User: The target is a PerC family transcriptional regulator from Citrobacter.

Target sequence: MTNYRVTQKEMVIAAINHMPGCTLRDICEALELTTSNAGKLLRQLTKEGIVVKSHKDRDPGYRVKPGIRVPKIILPFMLEEESPPETIQLEKLAKSLEDKGLWRRAATVYIDILAQVKNSKDVLRIAEKRNRCVERSRGVN

Starting minibinder: MTQDELLERLLARSPRRYRWMVRQIHAAVVGDTRRERRRARRRGGPTPDEEALHRFNARIVTRILARLLPPAPQ

The two are predicted to dock like this:
Amino acid sequence: MTNYRVTQKEMVIAAINHMPGCTLRDICEALELTTSNAGKLLRQLTKEGIVVKSHKDRDPGYRVKPGIRVPKIILPFMLEEESPPETIQLEKLAKSLEDKGLWRRAATVYIDILAQVKNSKDVLRIAEKRNRCVERSRGVN
Amino acid sequence: MTQDELLERLLARSPRRYRWMVRQIHAAVVGDTRRERRRARRRGGPTPDEEALHRFNARIVTRILARLLPPAPQ
Repeated sequence: MTNYRVTQKEMVIAAINHMPGCTLRDICEALELTTSNAGKLLRQLTKEGIVVKSHKDRDPGYRVKPGIRVPKIILPFMLEEESPPETIQLEKLAKSLEDKGLWRRAATVYIDILAQVKNSKDVLRIAEKRNRCVERSRGVN
Repeated sequence: MTQDELLERLLARSPRRYRWMVRQIHAAVVGDTRRERRRARRRGGPTPDEEALHRFNARIVTRILARLLPPAPQ
């Protein structure tokens, strides 16, 4: 049997890439690691220049440094299914409504998109767009 | 129900490995900020419109998570 074993360092790099700005707790939860093990790995990765630590003293966030090759690893916590292609047309409609200042209608279309997306990146991206529309609708004449 | 209470319920219903995702989705959909909470507190609480929006957002977050995440074990 060939060695297909993924190292803990590789898992942490992939996890941080999926969860930019995550904390030590987030890594422990996602990868089911002890605080001691995750902390050691994060210190090593930071020292090696693979991840960048935020300047917070108590609960720093971590990001993969730009230019680092991230292992292509699928971990149990990752939500990476492709969203249906119908969401592309709905997003075009929502953007058109935003351009016309029809914020409530655009926000409604973004809710329809949220009901269909299948990965965390799309959910977070679309939710942000919806929230901006809701905020702007409060200030519209 | 407060947004903090909603988040605690969502986290309790989710497997531990998804807690980061639950927090991100809740924050992104709910959009509640410290400024908004502070402003409502100074007024003596949220307005009826703010309460309705909070309830609507809570339903949306719950539906998104139910579709995206496997059900938590008991």

Advisor: All structures and outcomes here are computed from models of the binding interface, not measured.

User: What happens with leucine in place of the binder's Arg67? The arginine hydrogen-bonds to the target backbone at Leu114, Ala115 and Val117, and rests against Ala115 and Gln116.

Advisor: The modelled interaction gets far weaker, so the edit is dropped. No reliable bound arrangement emerges. Leucine's side chain cannot donate hydrogen bonds, so the binder probably loses an anchor to the target backbone.

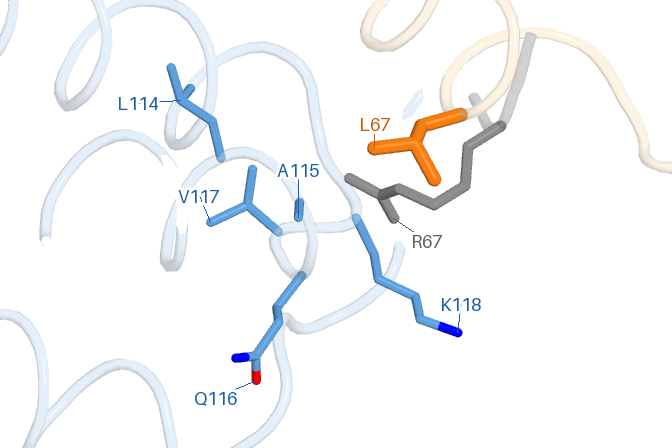
Leucine (orange) in place of Arg67 (gray), overlaid on the earlier pose, with target Leu114, Ala115 and Val117 in blue. In every panel, a dashed line is a polar contact in that particular model; some don't hold up in repeat predictions, and the text doesn't count them.

User: And isoleucine in place of Arg17, which lies against target Ala30, Pro76 and Phe77?

Advisor: This variant is a much poorer predicted binder, and Arg17 stays. The binder cannot be placed with confidence. Perhaps short, branched isoleucine lacks the reach and flexibility to span these target residues.

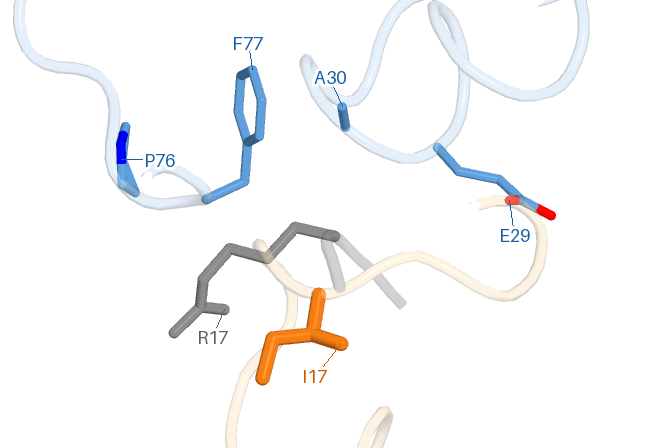
Isoleucine in place of Arg17, overlaid on the earlier pose beside target Ala30, Pro76 and Phe77.

User: What about tryptophan in place of Ala28, with tyrosine in place of Glu36? The alanine touches target Ala127, and the glutamate forms a salt bridge with target Arg138.

Advisor: Together they are expected to hurt badly, and neither is kept. There is no dependable pose to inspect. Tryptophan may crowd the target helix, and tyrosine lacks the charge for the bridge, but their effects cannot be separated.

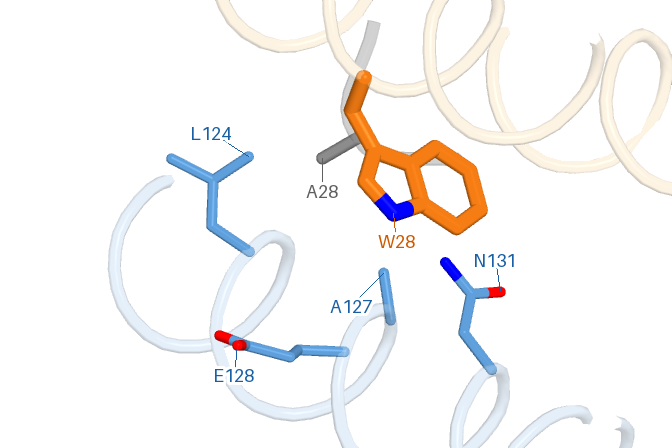
Tryptophan in place of Ala28, near target Leu124, Ala127 and Asn131.

User: Binder Ile60 sits against target Ile111. How does leucine in place of Ile60 fare?

Advisor: The modelled interaction gets stronger, making this the best design so far. Leu60 only grazes target Ile111, Leu114 and Arg130, so contacts hardly explain the gain. Leucine's greater preference for helices may contribute.

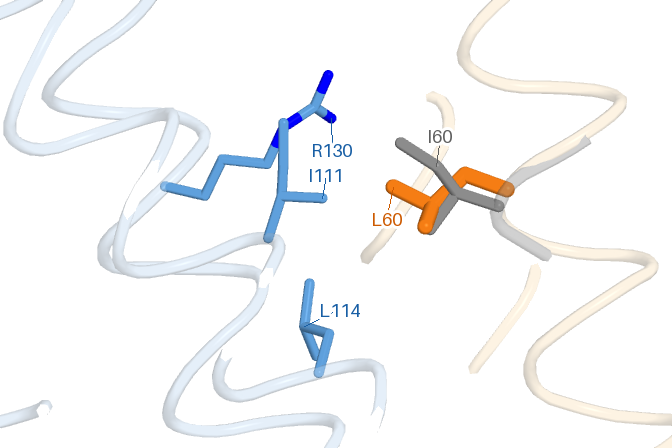
Leucine in place of Ile60, with target Ile111, Leu114 and Arg130.

User: Suppose that design takes phenylalanine in place of Arg17 and lysine in place of Arg19. Arg17 touches target Ala30, Pro76 and Phe77 and pairs with Glu32, while Arg19 forms a salt bridge with target Glu29.

Advisor: Predicted binding falls sharply, so both arginines remain. The binder's position becomes uncertain. Phenylalanine removes a charge and lysine shortens the reach of another, and either could matter beside these acidic target residues.

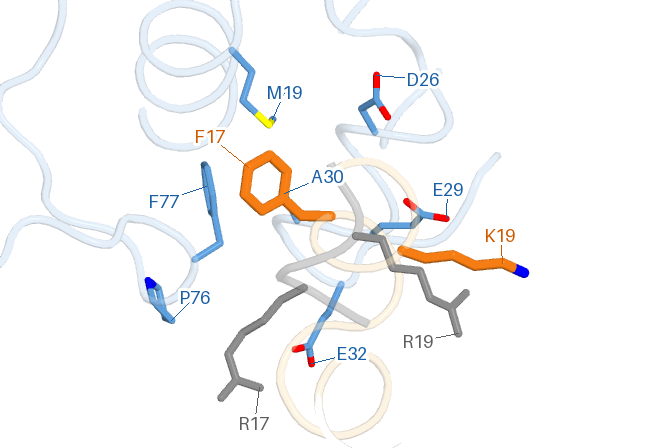
Phenylalanine in place of Arg17 and lysine in place of Arg19, overlaid on the earlier pose near target Glu29, Glu32 and Phe77.

User: What does glutamate do in place of Phe56, which contacts target Ile111?

Advisor: The prediction is about the same, and the edit is not adopted. Glu56 forms a salt bridge with target Arg130, and binder Leu53 gains contact with target Val134 and Arg138. These gains may merely offset the lost aromatic packing.

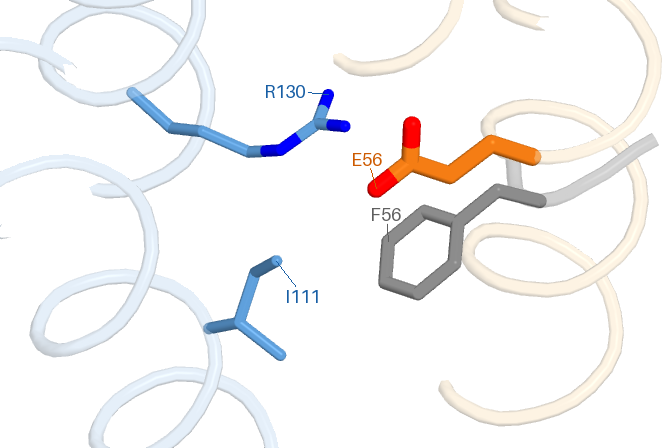
Glutamate in place of Phe56, beside target Ile111 and Arg130.

User: And lysine in place of Tyr18, whose ring leans on target Phe77 and Leu79?

Advisor: That is expected to hurt greatly, so tyrosine stays. No convincing complex is predicted. In this particular design, the ring may help seat the binder on that hydrophobic patch.

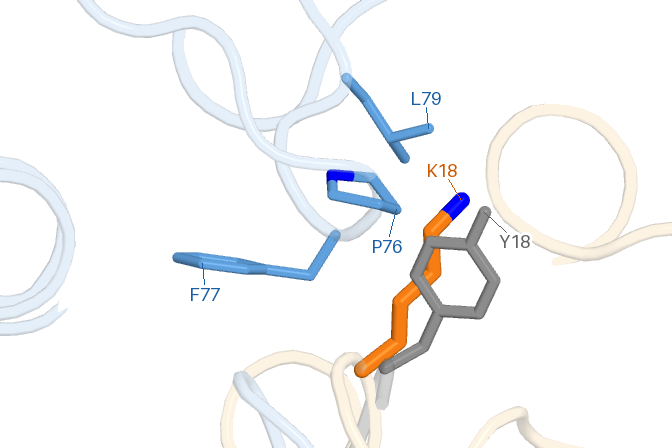
Lysine in place of Tyr18, overlaid on the earlier pose by target Phe77 and Leu79.

User: Binder Val30 makes no lasting contact with the target. What about phenylalanine in place of Val30?

Advisor: The variant is a better predicted binder and becomes the best design so far. Phe30 only brushes target Asn131, which leaves the reason unclear.

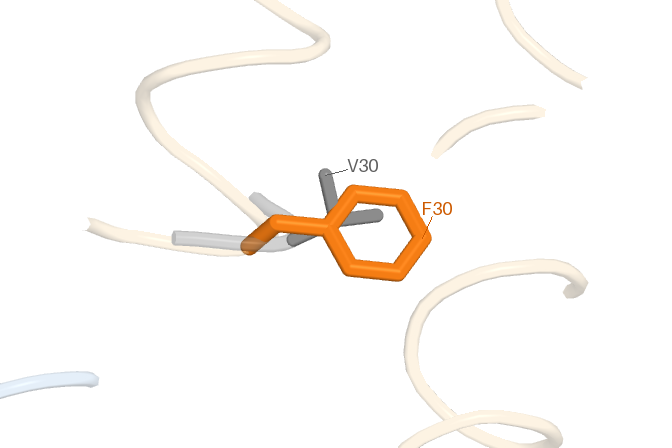
Phenylalanine in place of Val30, with no target residue near enough to show.

User: With Phe30 present, what comes of glutamate in place of Phe56? The ring now touches target Ile111 and Arg130.

Advisor: Again the modelled interaction holds level, and the best design so far is unchanged. Glu56 keeps contact with target Ile111 and pairs with Arg130, apparently an even trade for the ring.

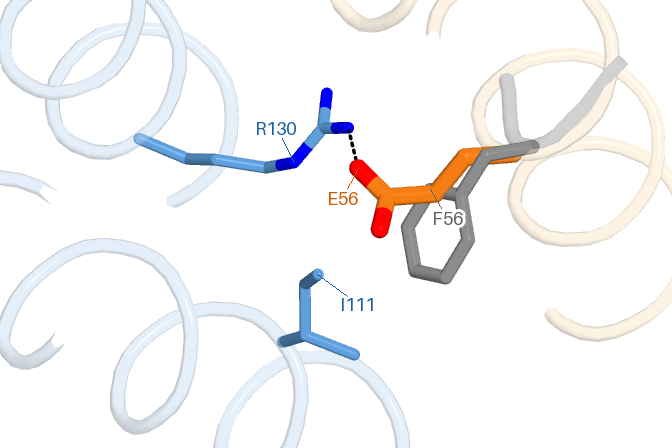
Glutamate in place of Phe56, shown with target Ile111 and Arg130.

User: What if glutamate in place of Phe56 comes with methionine in place of Arg63, which has no consistent target partner?

Advisor: The modelled interaction strengthens, and both edits carry forward. Glu56 again bridges to target Arg130, Met63 settles against target Ala115, and binder Leu60 gains packing with target Ile111 and Arg130. Since glutamate alone changes little, methionine seems to make the difference, alone or in concert with it, perhaps by covering a small nonpolar surface.

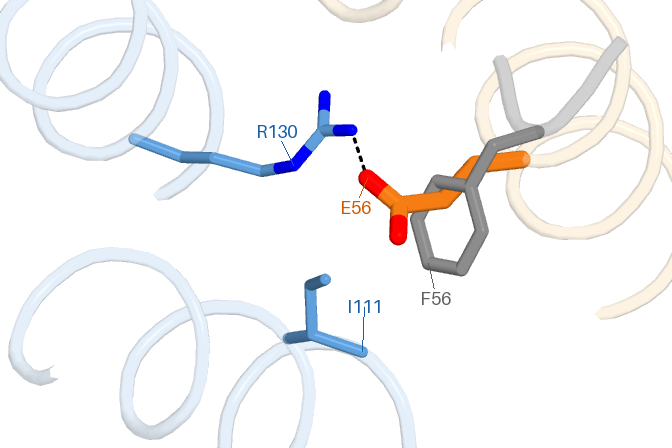
Glutamate in place of Phe56, next to target Ile111 and Arg130.

User: How about asparagine in place of Phe30, which just skims target Asn131?

Advisor: This is a poorer predicted binder, so Phe30 is retained. Asn30 touches target Asn131 just as lightly, while binder Glu56 loses contact with target Ile111. The local contacts explain little, though asparagine, like valine, may suit this binder helix less well than phenylalanine.

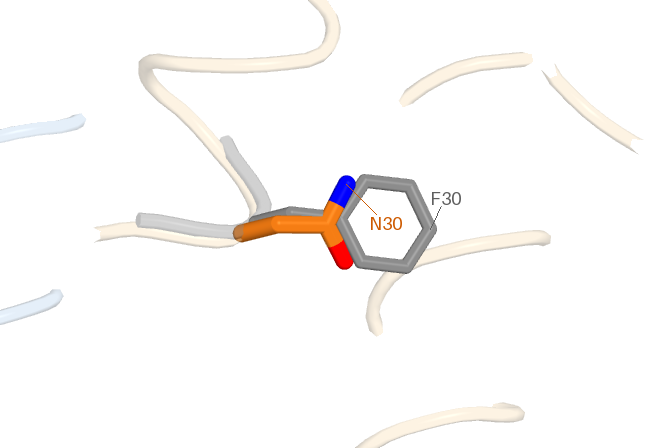
Asparagine in place of Phe30, with no target residue close enough to appear.

User: Consider histidine in place of Arg17 and arginine in place of Tyr18. Both old residues touch target Phe77, and Arg17 also reaches target Ala30.

Advisor: The pair is expected to hurt and is set aside. His17 makes only glancing contacts, although Arg18 hydrogen-bonds to the backbone of target Phe77. Binder Arg23 also loses its salt bridge to target Glu29. A looser hold around that glutamate may be the cost, but neither edit can be singled out.

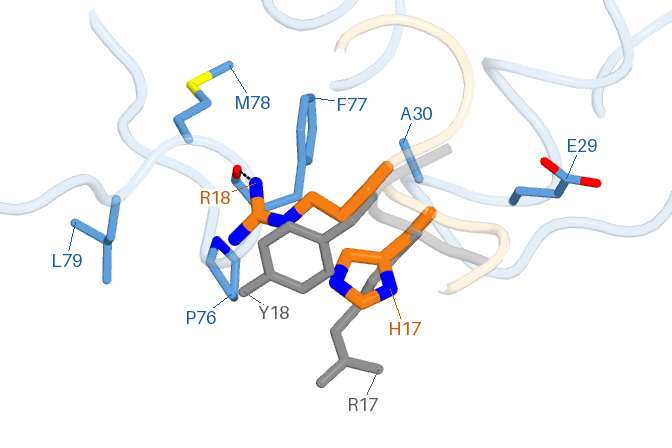
Histidine in place of Arg17 and arginine in place of Tyr18, near target Glu29, Ala30 and Phe77.

User: Binder Trp20 covers target Met19, Cys22 and Asp26. What happens with phenylalanine in place of Trp20?

Advisor: Predicted binding scarcely moves, and tryptophan stays. Phe20 meets the same residues, suggesting that a smaller aromatic ring is enough for this patch.

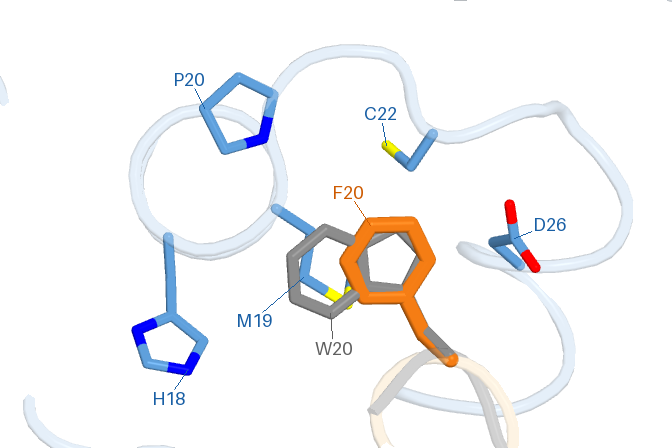
Phenylalanine in place of Trp20, with target Met19, Cys22 and Asp26.

User: And serine in place of Arg17 with lysine in place of Leu60? The arginine contacts target Ala30 and Phe77, and the leucine target Ile111 and Arg130.

Advisor: The modelled interaction becomes much weaker, and both edits are discarded. The binder shifts, with Ser17 touching only target Phe77 and Lys60 hardly reaching target Ile111. Serine may be too short, or lysine's charge unwelcome near target Arg130, or both.

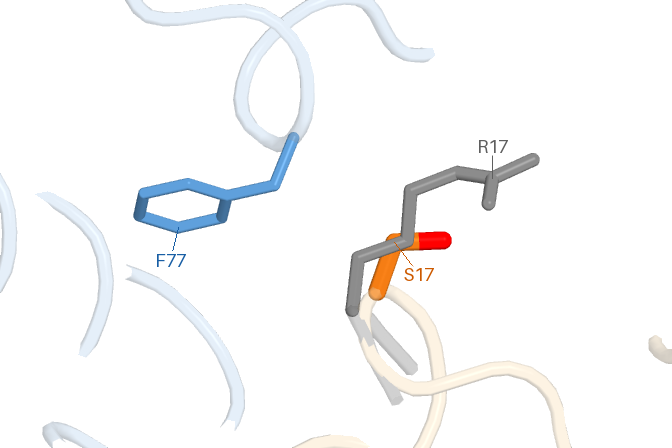
Serine in place of Arg17 near target Phe77, with the old binder overlaid on the new pose.

User: What about leucine in place of Glu36 and isoleucine in place of Leu68? Glu36 pairs with target Arg138, and Leu68 lies along target Lys118 and Asn119.

Advisor: No real change is predicted, so neither is taken up. Leu36 only grazes target Arg138, while Ile68 preserves the loop contacts. Binder Arg17 gains a salt bridge with target Glu32, so the lost bridge may be either dispensable or compensated.

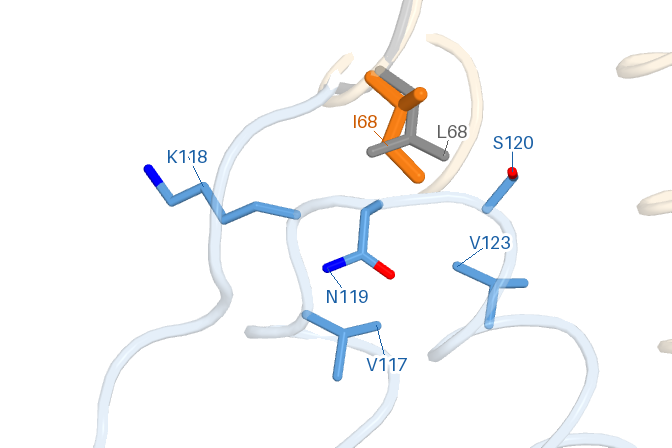
Isoleucine in place of Leu68, beside target Lys118 and Asn119.

User: How does tryptophan in place of Arg17 fare with methionine in place of Ile64? The arginine meets target Ala30 and Phe77, and the isoleucine target Leu114 and Val123.

Advisor: The result is a far poorer predicted binder, which is not kept. Both new residues retain those partners, and Trp17 adds a backbone hydrogen bond to target Glu29. However, binder Tyr18 loses target Phe77, and binder Glu56 loses target Ile111. Either replacement might disturb its neighbours' fit.

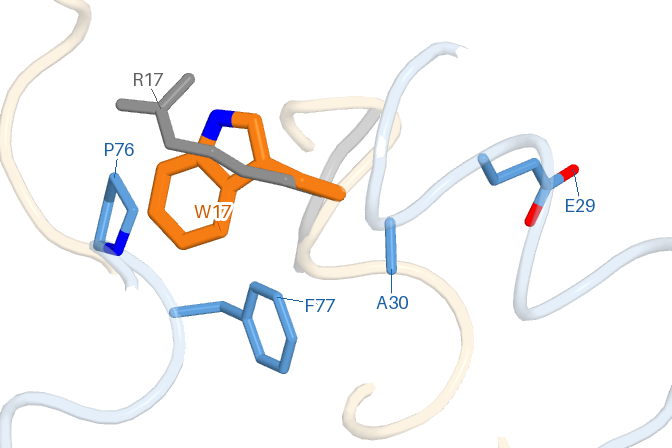
Tryptophan in place of Arg17, with target Glu29, Ala30 and Phe77.

User: Suppose there is lysine in place of Tyr18 and valine in place of Glu56. The tyrosine touches target Phe77, while the glutamate contacts target Ile111 and bridges to Arg130.

Advisor: The modelled interaction is about as strong as before, and the best design so far stands. Lys18 hydrogen-bonds to the target backbone at Phe77 and Leu79, and Val56 makes only faint contacts. Those bonds may substitute for ring packing. Given lysine's large predicted cost earlier, its effect seems to depend on the rest of the binder.

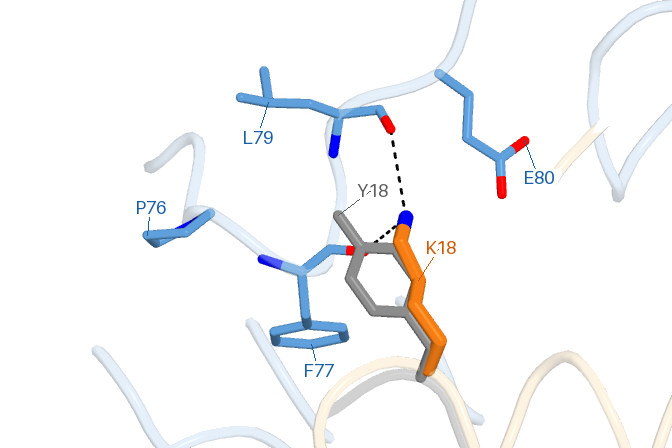
Lysine in place of Tyr18, near target Phe77 and Leu79.

User: And tryptophan in place of Leu68, which rests on target Lys118 and Asn119?

Advisor: It is expected to hurt, so leucine remains. Trp68 keeps those partners and also reaches target Leu79 and Val123, so its contacts do not account for the decline. The bulky ring may fit awkwardly beside the loop.

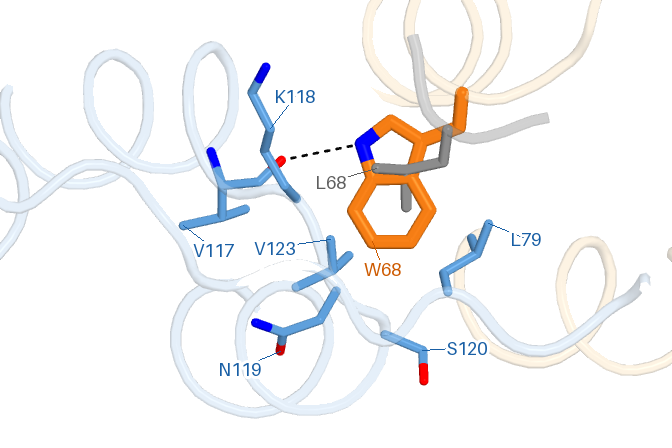
Tryptophan in place of Leu68, with target Leu79, Lys118, Asn119 and Val123.

User: Which design is best overall, and what does this target want from a binder?

Advisor: The best has phenylalanine in place of Val30, glutamate in place of Phe56, leucine in place of Ile60 and methionine in place of Arg63. It is a far better predicted binder than the start, with a confidently modelled interface.

Its sequence: MTQDELLERLLARSPRRYRWMVRQIHAAVFGDTRRERRRARRRGGPTPDEEALHRENARLVTMILARLLPPAPQ

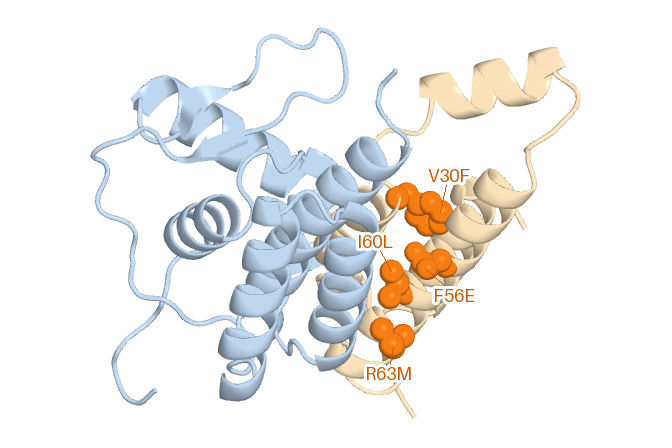
The whole final complex, with the target pale blue, the binder pale orange and side chains that differ from the start as orange spheres.

Along the binder's second helix, the predictions favor Arg17 against target Ala30 and Phe77, and an aromatic ring at position 20 over target Met19 and Cys22. Binder Arg19 and Arg23 supply positive charge to the target's acidic patch at Asp26 and Glu29. Tyrosine is the safer choice at binder position 18, and phenylalanine is preferred at 30 despite little contact.

Along the fourth helix, they favor Arg67 for hydrogen bonds to the target backbone, Leu60 by target Ile111 and Met63 on target Ala115. Medium-sized hydrophobic side chains suit binder positions 64 and 68. Position 56 is more tolerant, accepting a ring or a glutamate facing target Arg130.

The predictions argue against leucine at binder position 67, asparagine at 30 and tryptophan at 68, and suggest caution with bulk at 28 or positive charge at 60, each seen only alongside another edit. They also favor leaving Arg17 alone: every variant replacing it is a poorer predicted binder, although only isoleucine is tested by itself.